The target is a WD-40 repeat-containing protein from Mesangiospermae.

Target sequence: MLLCYLHIPVEIIQKIHVDGEVNRARCMLQSPSLVAAKTCGCEVYLFDCSKHSTMEEGGSCDPDLRLRGHDKEGYGLSWSQLKEGYLLSGSNDCKICLWDVSAMPENKLLDATHVYEAHGNIVEDVDWHLKDENLFGSVGDDCYLMIWDLRMNNPSIPSKLRRKR

Starting minibinder sequence: MTKEEIEKIIDRMIESRGDNPEVIPNKNYVYIPRLNIPKGEPGFFDEDGEPSIEKLRSKRKEFIKAFLKVLEEEEKQ

Modelled complex:
């Protein structure tokens, strides 16, 4: 009887199988069942966790959307907290891709709404501005931090970062 | 995952009163963790019946230790 009251403080409640090693994954704050994952492949996957079994060990990868735009893997991944459904990705192809996943196409394939190409090397990370829904930042191996307005093709204020040794 | 990264994940889960979803990449999987907040337990809830951030913070070390153990077990698979 006492064993029935044992408390497990933290547990893994779902495992979603992905084809390829997962570099980074992020859930959307406005719809937490939606999880974006970047793998060693070039596409970004979107999973609706409510549509997947709890434990997909040894199962097949079945993303709910495949987000196209990149031609290399990467790590930059950021959901907008202000524009629901807006997802940014930055990758080793020196590109930043933007998707609006609210489109939900029937064929589960979604092309980037826009591709931003000002970095001269790997885009290490991207992140949305907390208070202006149109602004985001990026950092690249070209040693630039760039501030972008999503409505423009070029960064507003590229700033060179000093490399520390 | 470093212990520091695990602590930050737990802190975000506590500050959302267990409602903030976290996602963790591990090899060919995305893992979804959860804080177990037993309903009706006075050690977890305020007088209004809502999860208490202050009481959850008081259990921070327990949550971190449990999460480290879970992740160690998963790495063996």
């Amino acid at each position: 009887m006492l064993l029935c009251y044992l408390h497990i403080p933290v547990e893994i409640i779902q495992k979603i199988h992905v084809d390829g090693e997962v570099n980074r994954a992020r859930c959307m704050l406005q719809s937490p069942s939606l999880v974006a994952a970047k793998t060693c492949g070039c596409e970004v996957y979107l999973f609706d966790c409510s549509k997947h079994s709890t434990m997909e060990e040894g199962g097949s990868c079945d993303p709910d959307l495949r987000l196209r735009g990149h031609d290399k893997e990467g790590y930059g991944l950021s959901w907008s907290q202000l524009k629901e459904g807006y997802l940014l990705s930055g990758s080793n192809d020196c590109k930043i891709c933007l998707w609006d996943v609210s489109a939900m196409p029937e064929n589960k394939l979604l092309d980037a709404t826009h591709v931003y190409e000002a970095h001269g090397n790997i885009v290490e990370d991207v992140d949305w501005h907390l208070k202006d829904e149109n602004l985001f930042g990026s950092v690249g191996d070209d040693c630039y931090l760039m501030i972008w307005d999503l409505r423009m093709n070029n960064p507003s204020i590229p700033s060179k970062l000093r490399r520390k040794r | 995952m470093t212990k520091e990264e695990i602590e930050k994940i737990i802190d975000r889960m506590i500050e959302s009163r267990g409602d903030n979803p976290e996602v963790i990449p591990n090899k060919n999987y995305v893992y979804i963790p959860r804080l177990n907040i037993p309903k009706g337990e006075p050690g977890f809830f305020d007088e209004d019946g809502e999860p208490s951030i202050e009481k959850l913070r008081s259990k921070r070390k327990e949550f971190i230790k449990a999460f480290l153990k879970v992740l160690e077990e998963e790495e063996k698979q």

Nothing here is measured in a lab: every structure is computed, and each effect is judged from a prediction of the interface.

## Candidate 1

Binder P25 rests on target V22, R34 forms a salt bridge with target E11, and E62 lies against target P9. What does P25M+R34Q+E62D do?

Result: It is predicted to be harmful. M25 adds contact with target R24, but the shorter D62 only grazes P9. Q34 keeps its backbone hydrogen bond to E11 but has no charge for the salt bridge, a plausible cost.

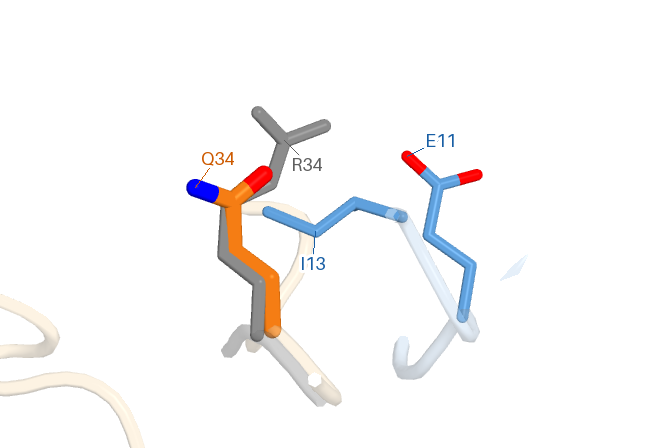
R34Q beside target E11 and I13, with the old side chain in gray, the new one in orange and target residues in blue. Dashes in these pictures mark polar contacts in a single prediction; the text follows the consensus of the predictions, so the two can differ.

## Candidate 2

Binder Y29 touches target H17 and E57 and hydrogen-bonds to G58. V30 sits against target V22 and A25, and N36 bonds to the target backbone from H7 to P9. How does Y29H+V30Y+N36K fare?

Result: The prediction is that it is very harmful. H29 loses the G58 bond, and K36 keeps only the bond to P9. Y30 trades its side-chain partners for target I16, V18, V35, F47 and C49, suggesting that the ring cannot fit where valine sat.

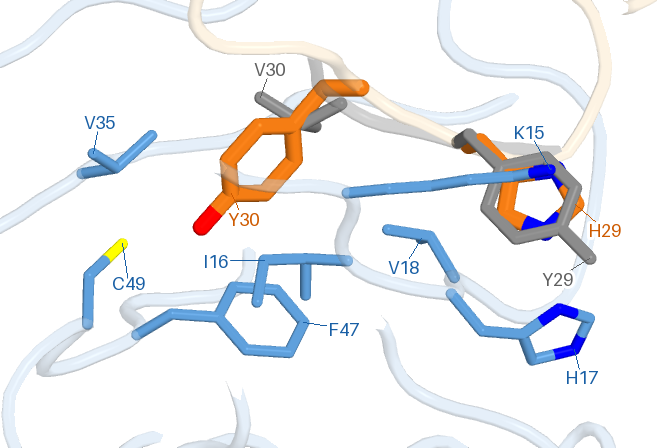
V30Y and Y29H with target K15, I16, H17, V18, V35, F47 and C49.

## Candidate 3

Binder P25 touches target V22, while N36 and E62 both meet target P9. What happens with P25D+N36D+E62N?

Result: This is predicted to be severely harmful, and the binder can no longer be placed reliably. There are no contacts to interpret, but aspartate may be unwelcome beside nonpolar V22 or acidic E11, and it lacks asparagine's hydrogen-bond donor.

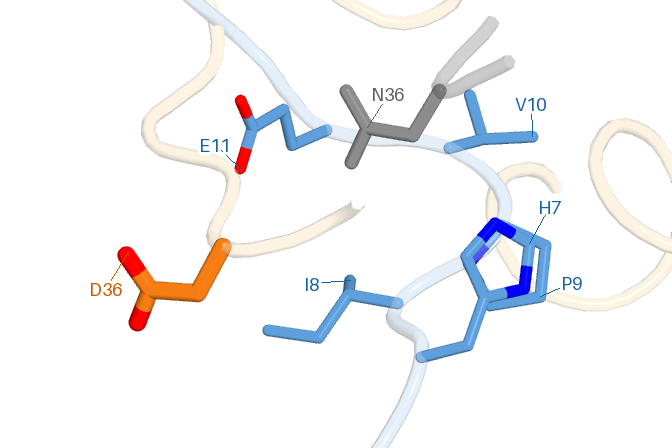
N36D laid onto the earlier design's pose, near target H7 through E11.

## Candidate 4

On the binder's second helix, E62 touches target P9, F67 leans on V10, and E74 pairs with K15. What follows from E62D+F67D+E74Q?

Result: A strongly harmful effect is predicted. D62 only brushes target L6, Q74 has no lasting partner, and binder F63 loses V10. Although D67 hydrogen-bonds to the V10 backbone, a charge against nonpolar P9 and V10 is probably costly.

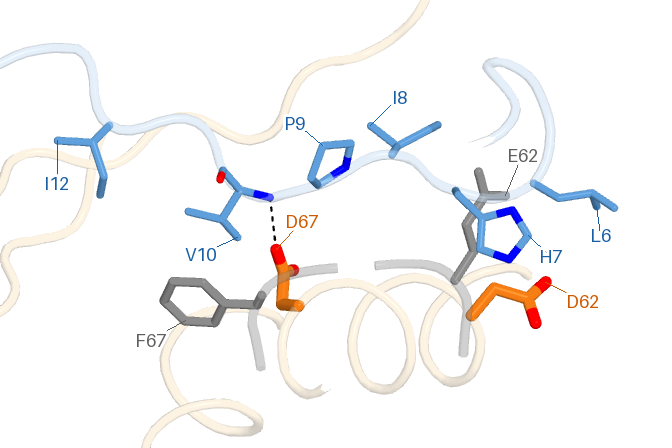
F67D and E62D with target L6 through V10 and I12.

## Candidate 5

Binder loop residue N28 hydrogen-bonds to the backbone of target V18 and G20. Y31 covers target I12 and K15, and E74 also pairs with K15. What is the effect of N28Q+Y31S+E74D?

Result: The candidate is predicted to be harmful, even though D74 preserves the salt bridge. Q28 touches H17 but retains only its main-chain bond to V18, and little S31 loses K15. Either loss could matter.

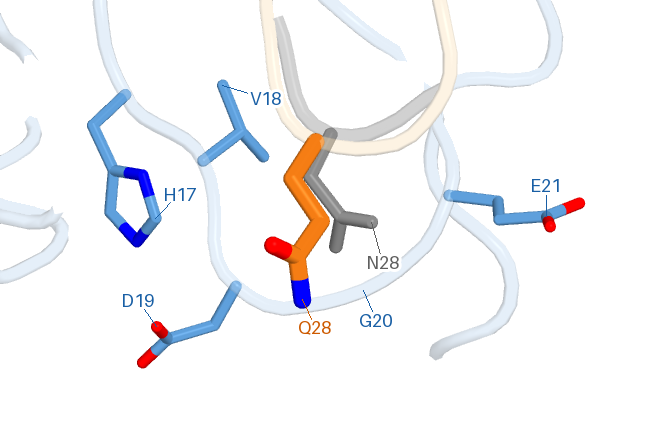
N28Q beside target H17 through E21.

## Candidate 6

Binder N28 and E74 make polar contacts, with the target's V18–G20 loop and K15 respectively. How does N28Y+E74Y compare?

Result: The pair is predicted to be harmful. Y28 lies against target G20 and E21, and Y74 against I12 and M55. The new packing apparently fails to repay the lost side-chain hydrogen bonds and salt bridge.

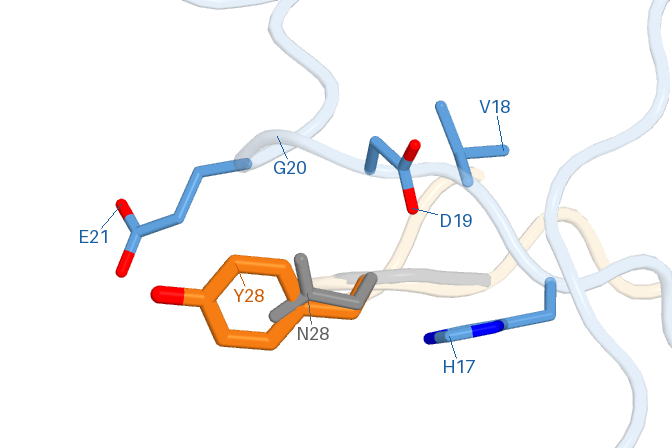
N28Y beside target H17 through E21.

## Candidate 7

In the binder's second strand, I32 pairs with the backbone of target I13 and Q14 and rests on both residues. L35 lightly brushes target P9 and V10. What does I32F+L35E do?

Result: It is predicted to be highly harmful, leaving no dependable binding pose. Phenylalanine may crowd the paired strands, or glutamate may be a poor neighbor for a nonpolar patch.

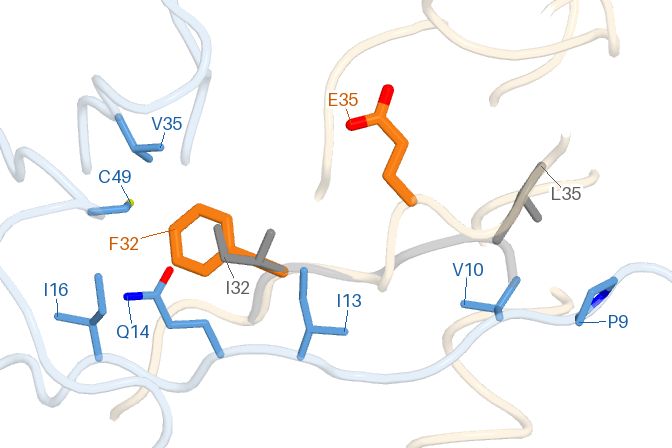
I32F and L35E with target P9, V10, I13, Q14, I16, V35 and C49.

## Candidate 8

Binder I32 lies against target I13 and Q14, while R34 and E74 form salt bridges to target E11 and K15. What comes of I32L+R34M+E74P?

Result: The predicted effect is harmful. L32 and M34 keep their backbone bonds, but L32 shifts from I13 toward C49 and both salt bridges vanish. Those losses are a likely cause, and proline may also disturb the helix end.

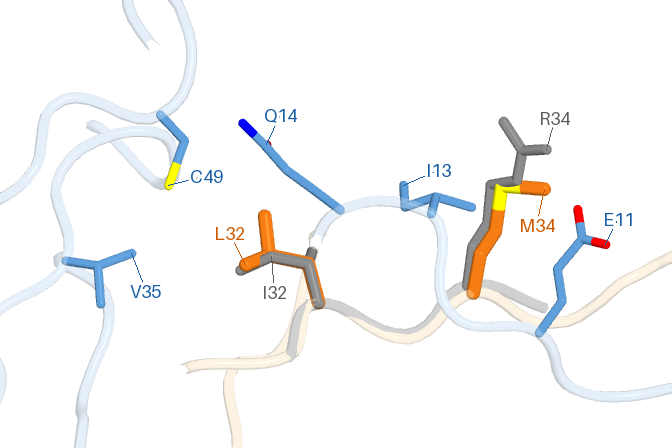
I32L and R34M with target E11, I13, Q14, V35 and C49.

## Candidate 9

Binder I10 just reaches target V10, F67 sits against that same valine, and N28 bonds to target V18 and G20. How does I10L+N28D+F67Y fare?

Result: These substitutions are predicted to be harmful together. L10 loses contact, while Y67 stays on V10. D28 gains a hydrogen bond to H17 but gives up the side-chain bonds to the loop backbone, which may suit asparagine's amide better.

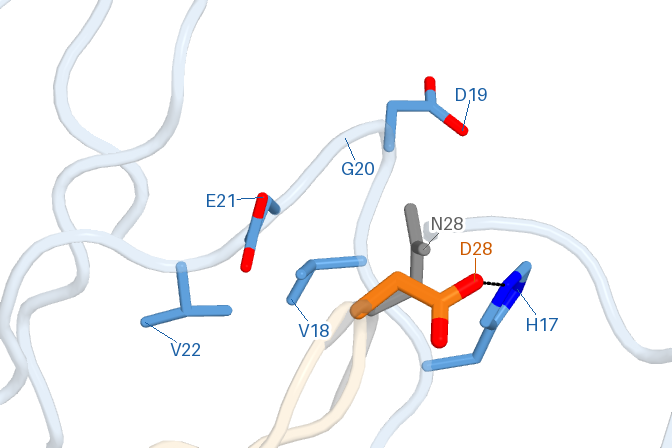
N28D beside target H17 through V22.

## Candidate 10

Binder P25, in the first strand, touches target V22, and F67 touches target V10. What happens with P25A+F67L?

Result: This is predicted to be helpful, and it becomes the parent sequence. A25 touches both V22 and R24, while L67 stays on V10. Reaching R24 is unlikely to be the whole explanation, since M25 does so too. Alanine may relax the strand without adding bulk, or leucine may fit V10 better.

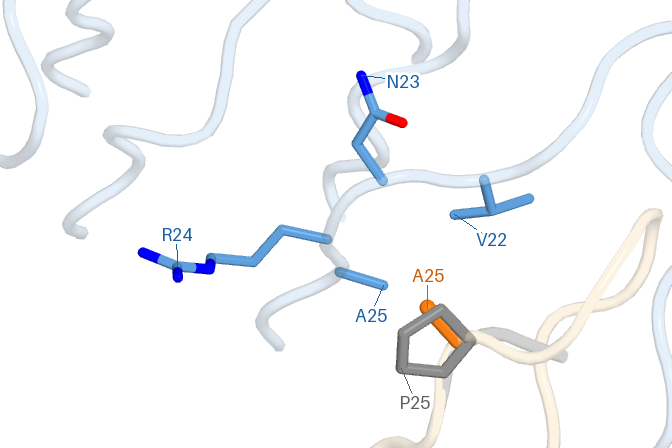
P25A beside target V22, N23, R24 and A25.

## Candidate 11

Binder P33 skims target V10 through I12, L35 skims P9 and V10, and loop residue E41 has no regular partner. What is the effect of P33K+L35I+E41R?

Result: It is predicted to be very harmful, and the contacts do not explain why. K33 settles on target I12 and R41 bonds to the C4 backbone, while I35 only grazes P9 and binder P21 loses target C27 and P32.

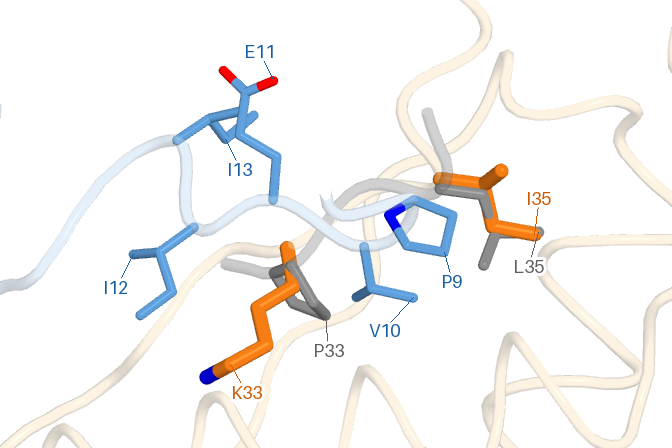
P33K and L35I with target P9 through I13.

## Candidate 12

Binder I9, in the first helix, makes no consistent target contact. I32 sits on target I13 and Q14, and P33 is only just in reach of V10 through I12. What does I9V+I32V+P33V do?

Result: The combination is predicted to be helpful and is carried forward as the parent sequence. V9 remains out of contact, V32 keeps isoleucine's partners, and V33 rests on I12. Valine favors strands, so it may steady this stretch. Binder E5 also gains salt bridges to target R24 and R26, though binder R12 now lies near the like-charged R26. No single substitution can be credited.

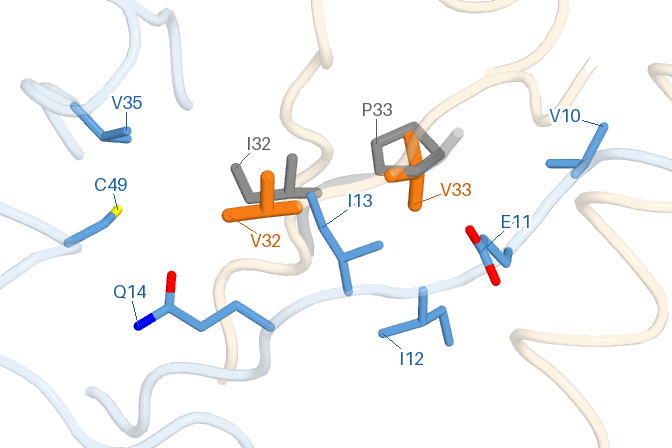
I32V and P33V with target V10 through Q14, V35 and C49.

## Candidate 13

On the binder's second helix, K59 has no persistent target partner and V70 touches target I12. How does K59H+V70L compare?

Result: The change is predicted to be harmless but no real gain, so the parent sequence stays. H59 remains unengaged, and L70 spreads across V10, E11 and I12. Binder E74 stops packing against K15, perhaps offsetting the added contact.

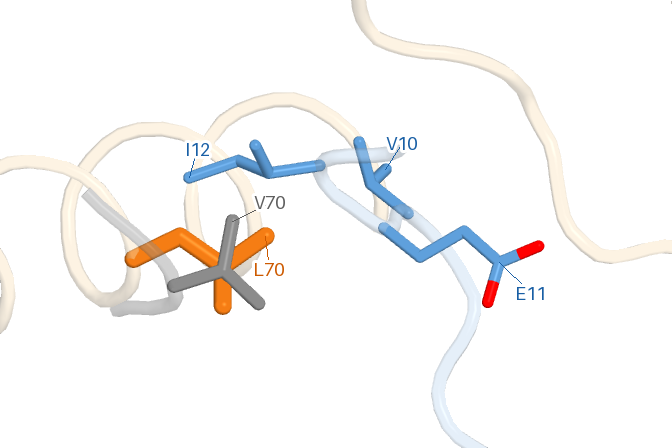
V70L with target V10, E11 and I12.

## Candidate 14

Binder Y29 touches target K15 and H17 and bonds to G58, P38 grazes target H7, and V70 meets target I12. What follows from Y29A+P38K+V70L?

Result: This candidate is predicted to be harmless, about level with the parent sequence, which is retained. A29 keeps only K15, K38 makes no lasting contact, and L70 again reaches further. The tyrosine seems dispensable here, although regained hydrogen bonds from binder N28 and N36 may compensate.

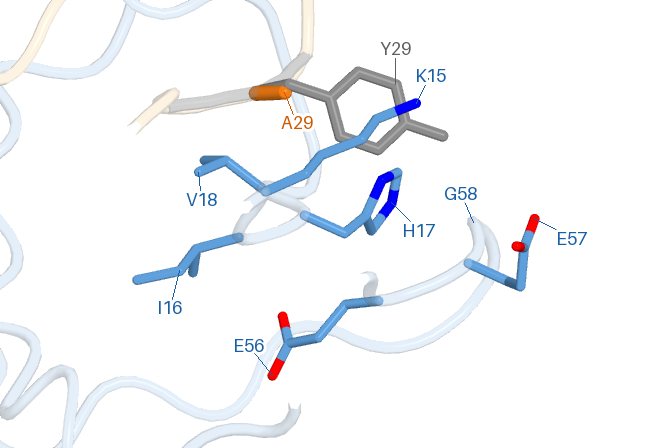
Y29A with target K15 through V18 and E56 through G58.

## Candidate 15

Binder A25 touches target V22 and R24, and L67 leans on target V10. What happens with A25V+L67A?

Result: A harmful effect is predicted. V25 trades R24 for target A25, and binder E5 loses its salt bridge to R26. A67 still touches V10 but offers less nonpolar surface. Too much bulk at 25 or too little at 67 could be responsible.

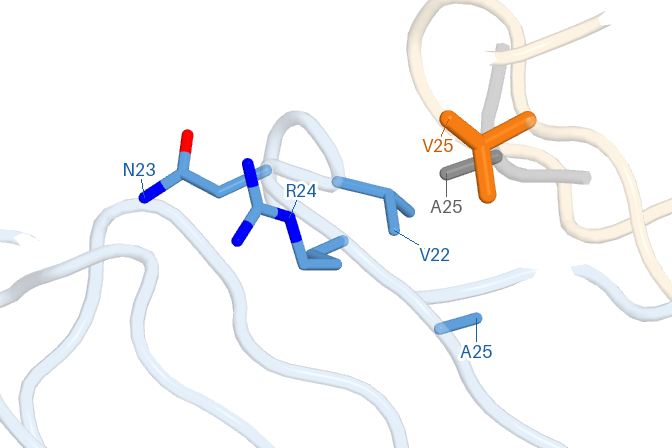
A25V beside target V22, N23, R24 and A25.

## Candidate 16

Binder P21 brushes target I13 and C27. In the second helix, F63 covers target P9 and V10, and A66 touches V10. How does P21F+F63I+A66L fare?

Result: It is predicted to be harmful. F21 gains firmer contact with I13, but I63 moves to target I8 and L66 to P9, so both leave V10. The helix probably fits this patch less well, and binder E5 also loses R26.

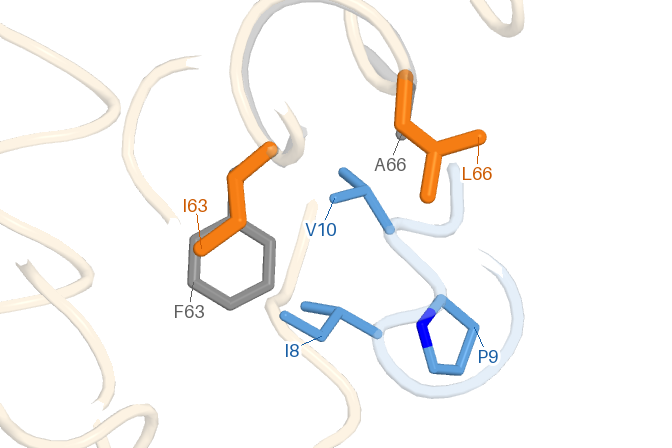
A66L and F63I with target I8, P9 and V10.

## Candidate 17

Binder E5 forms salt bridges with target R24 and R26, while K59 has no regular partner. What is the effect of E5R+K59M?

Result: Despite the charge reversal, it is predicted to be harmless, with no clear gain, and the parent sequence stands. R5 hydrogen-bonds to the target N23 backbone instead, and M59 stays out of contact. The E5 salt bridges therefore appear replaceable.

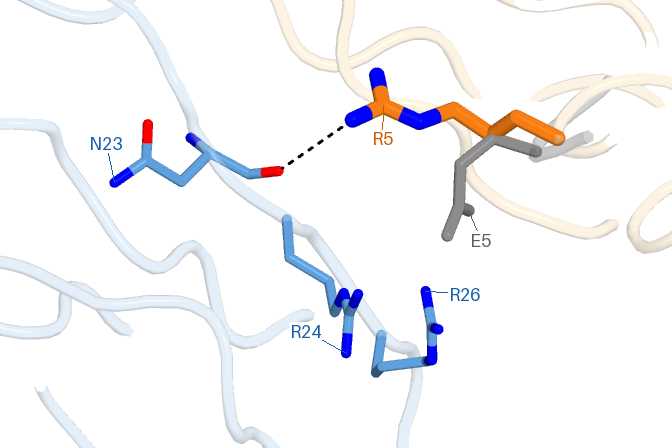
E5R with target N23, R24 and R26.

## What the predictions favor

The best design is candidate 12, which carries I9V+P25A+I32V+P33V+F67L. It is predicted to be far better than the start, with a confidently modelled interface.

Final sequence: MTKEEIEKVIDRMIESRGDNPEVIANKNYVYVVRLNIPKGEPGFFDEDGEPSIEKLRSKRKEFIKALLKVLEEEEKQ

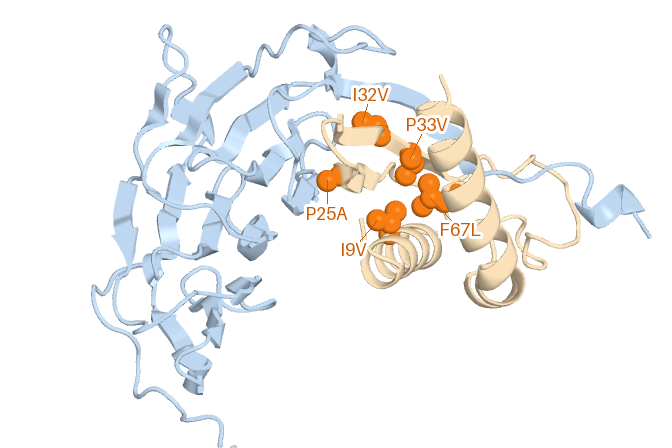
The whole final complex, with the target in pale blue, the binder in pale orange and side chains that differ from the start as orange spheres.

The predictions favor a binder strand that pairs, backbone to backbone, with the target from P9 to V18. Since substitutions come in groups, preferences at single positions are inferences. Compact valines suit binder positions 30, 32 and 33, alongside Y31 over target I12 and K15, and alanine suits position 25 beside target V22. Candidates with aromatic rings at 30 or 32 fare much worse.

Target P9, V10 and I12 appear to want nonpolar cover, supplied by binder F63, A66, L67 and valine or leucine at 70. Acidic residues at 35 or 67, next to this patch, are best avoided.

The favored polar residues are binder N28 and N36 against the target backbone, R34 opposite target E11, and E74 opposite target K15. Every candidate that replaces one of them is predicted to be harmful. Binder positions 5, 29, 38 and 59 look more forgiving, and extra contacts alone do not ensure a better prediction.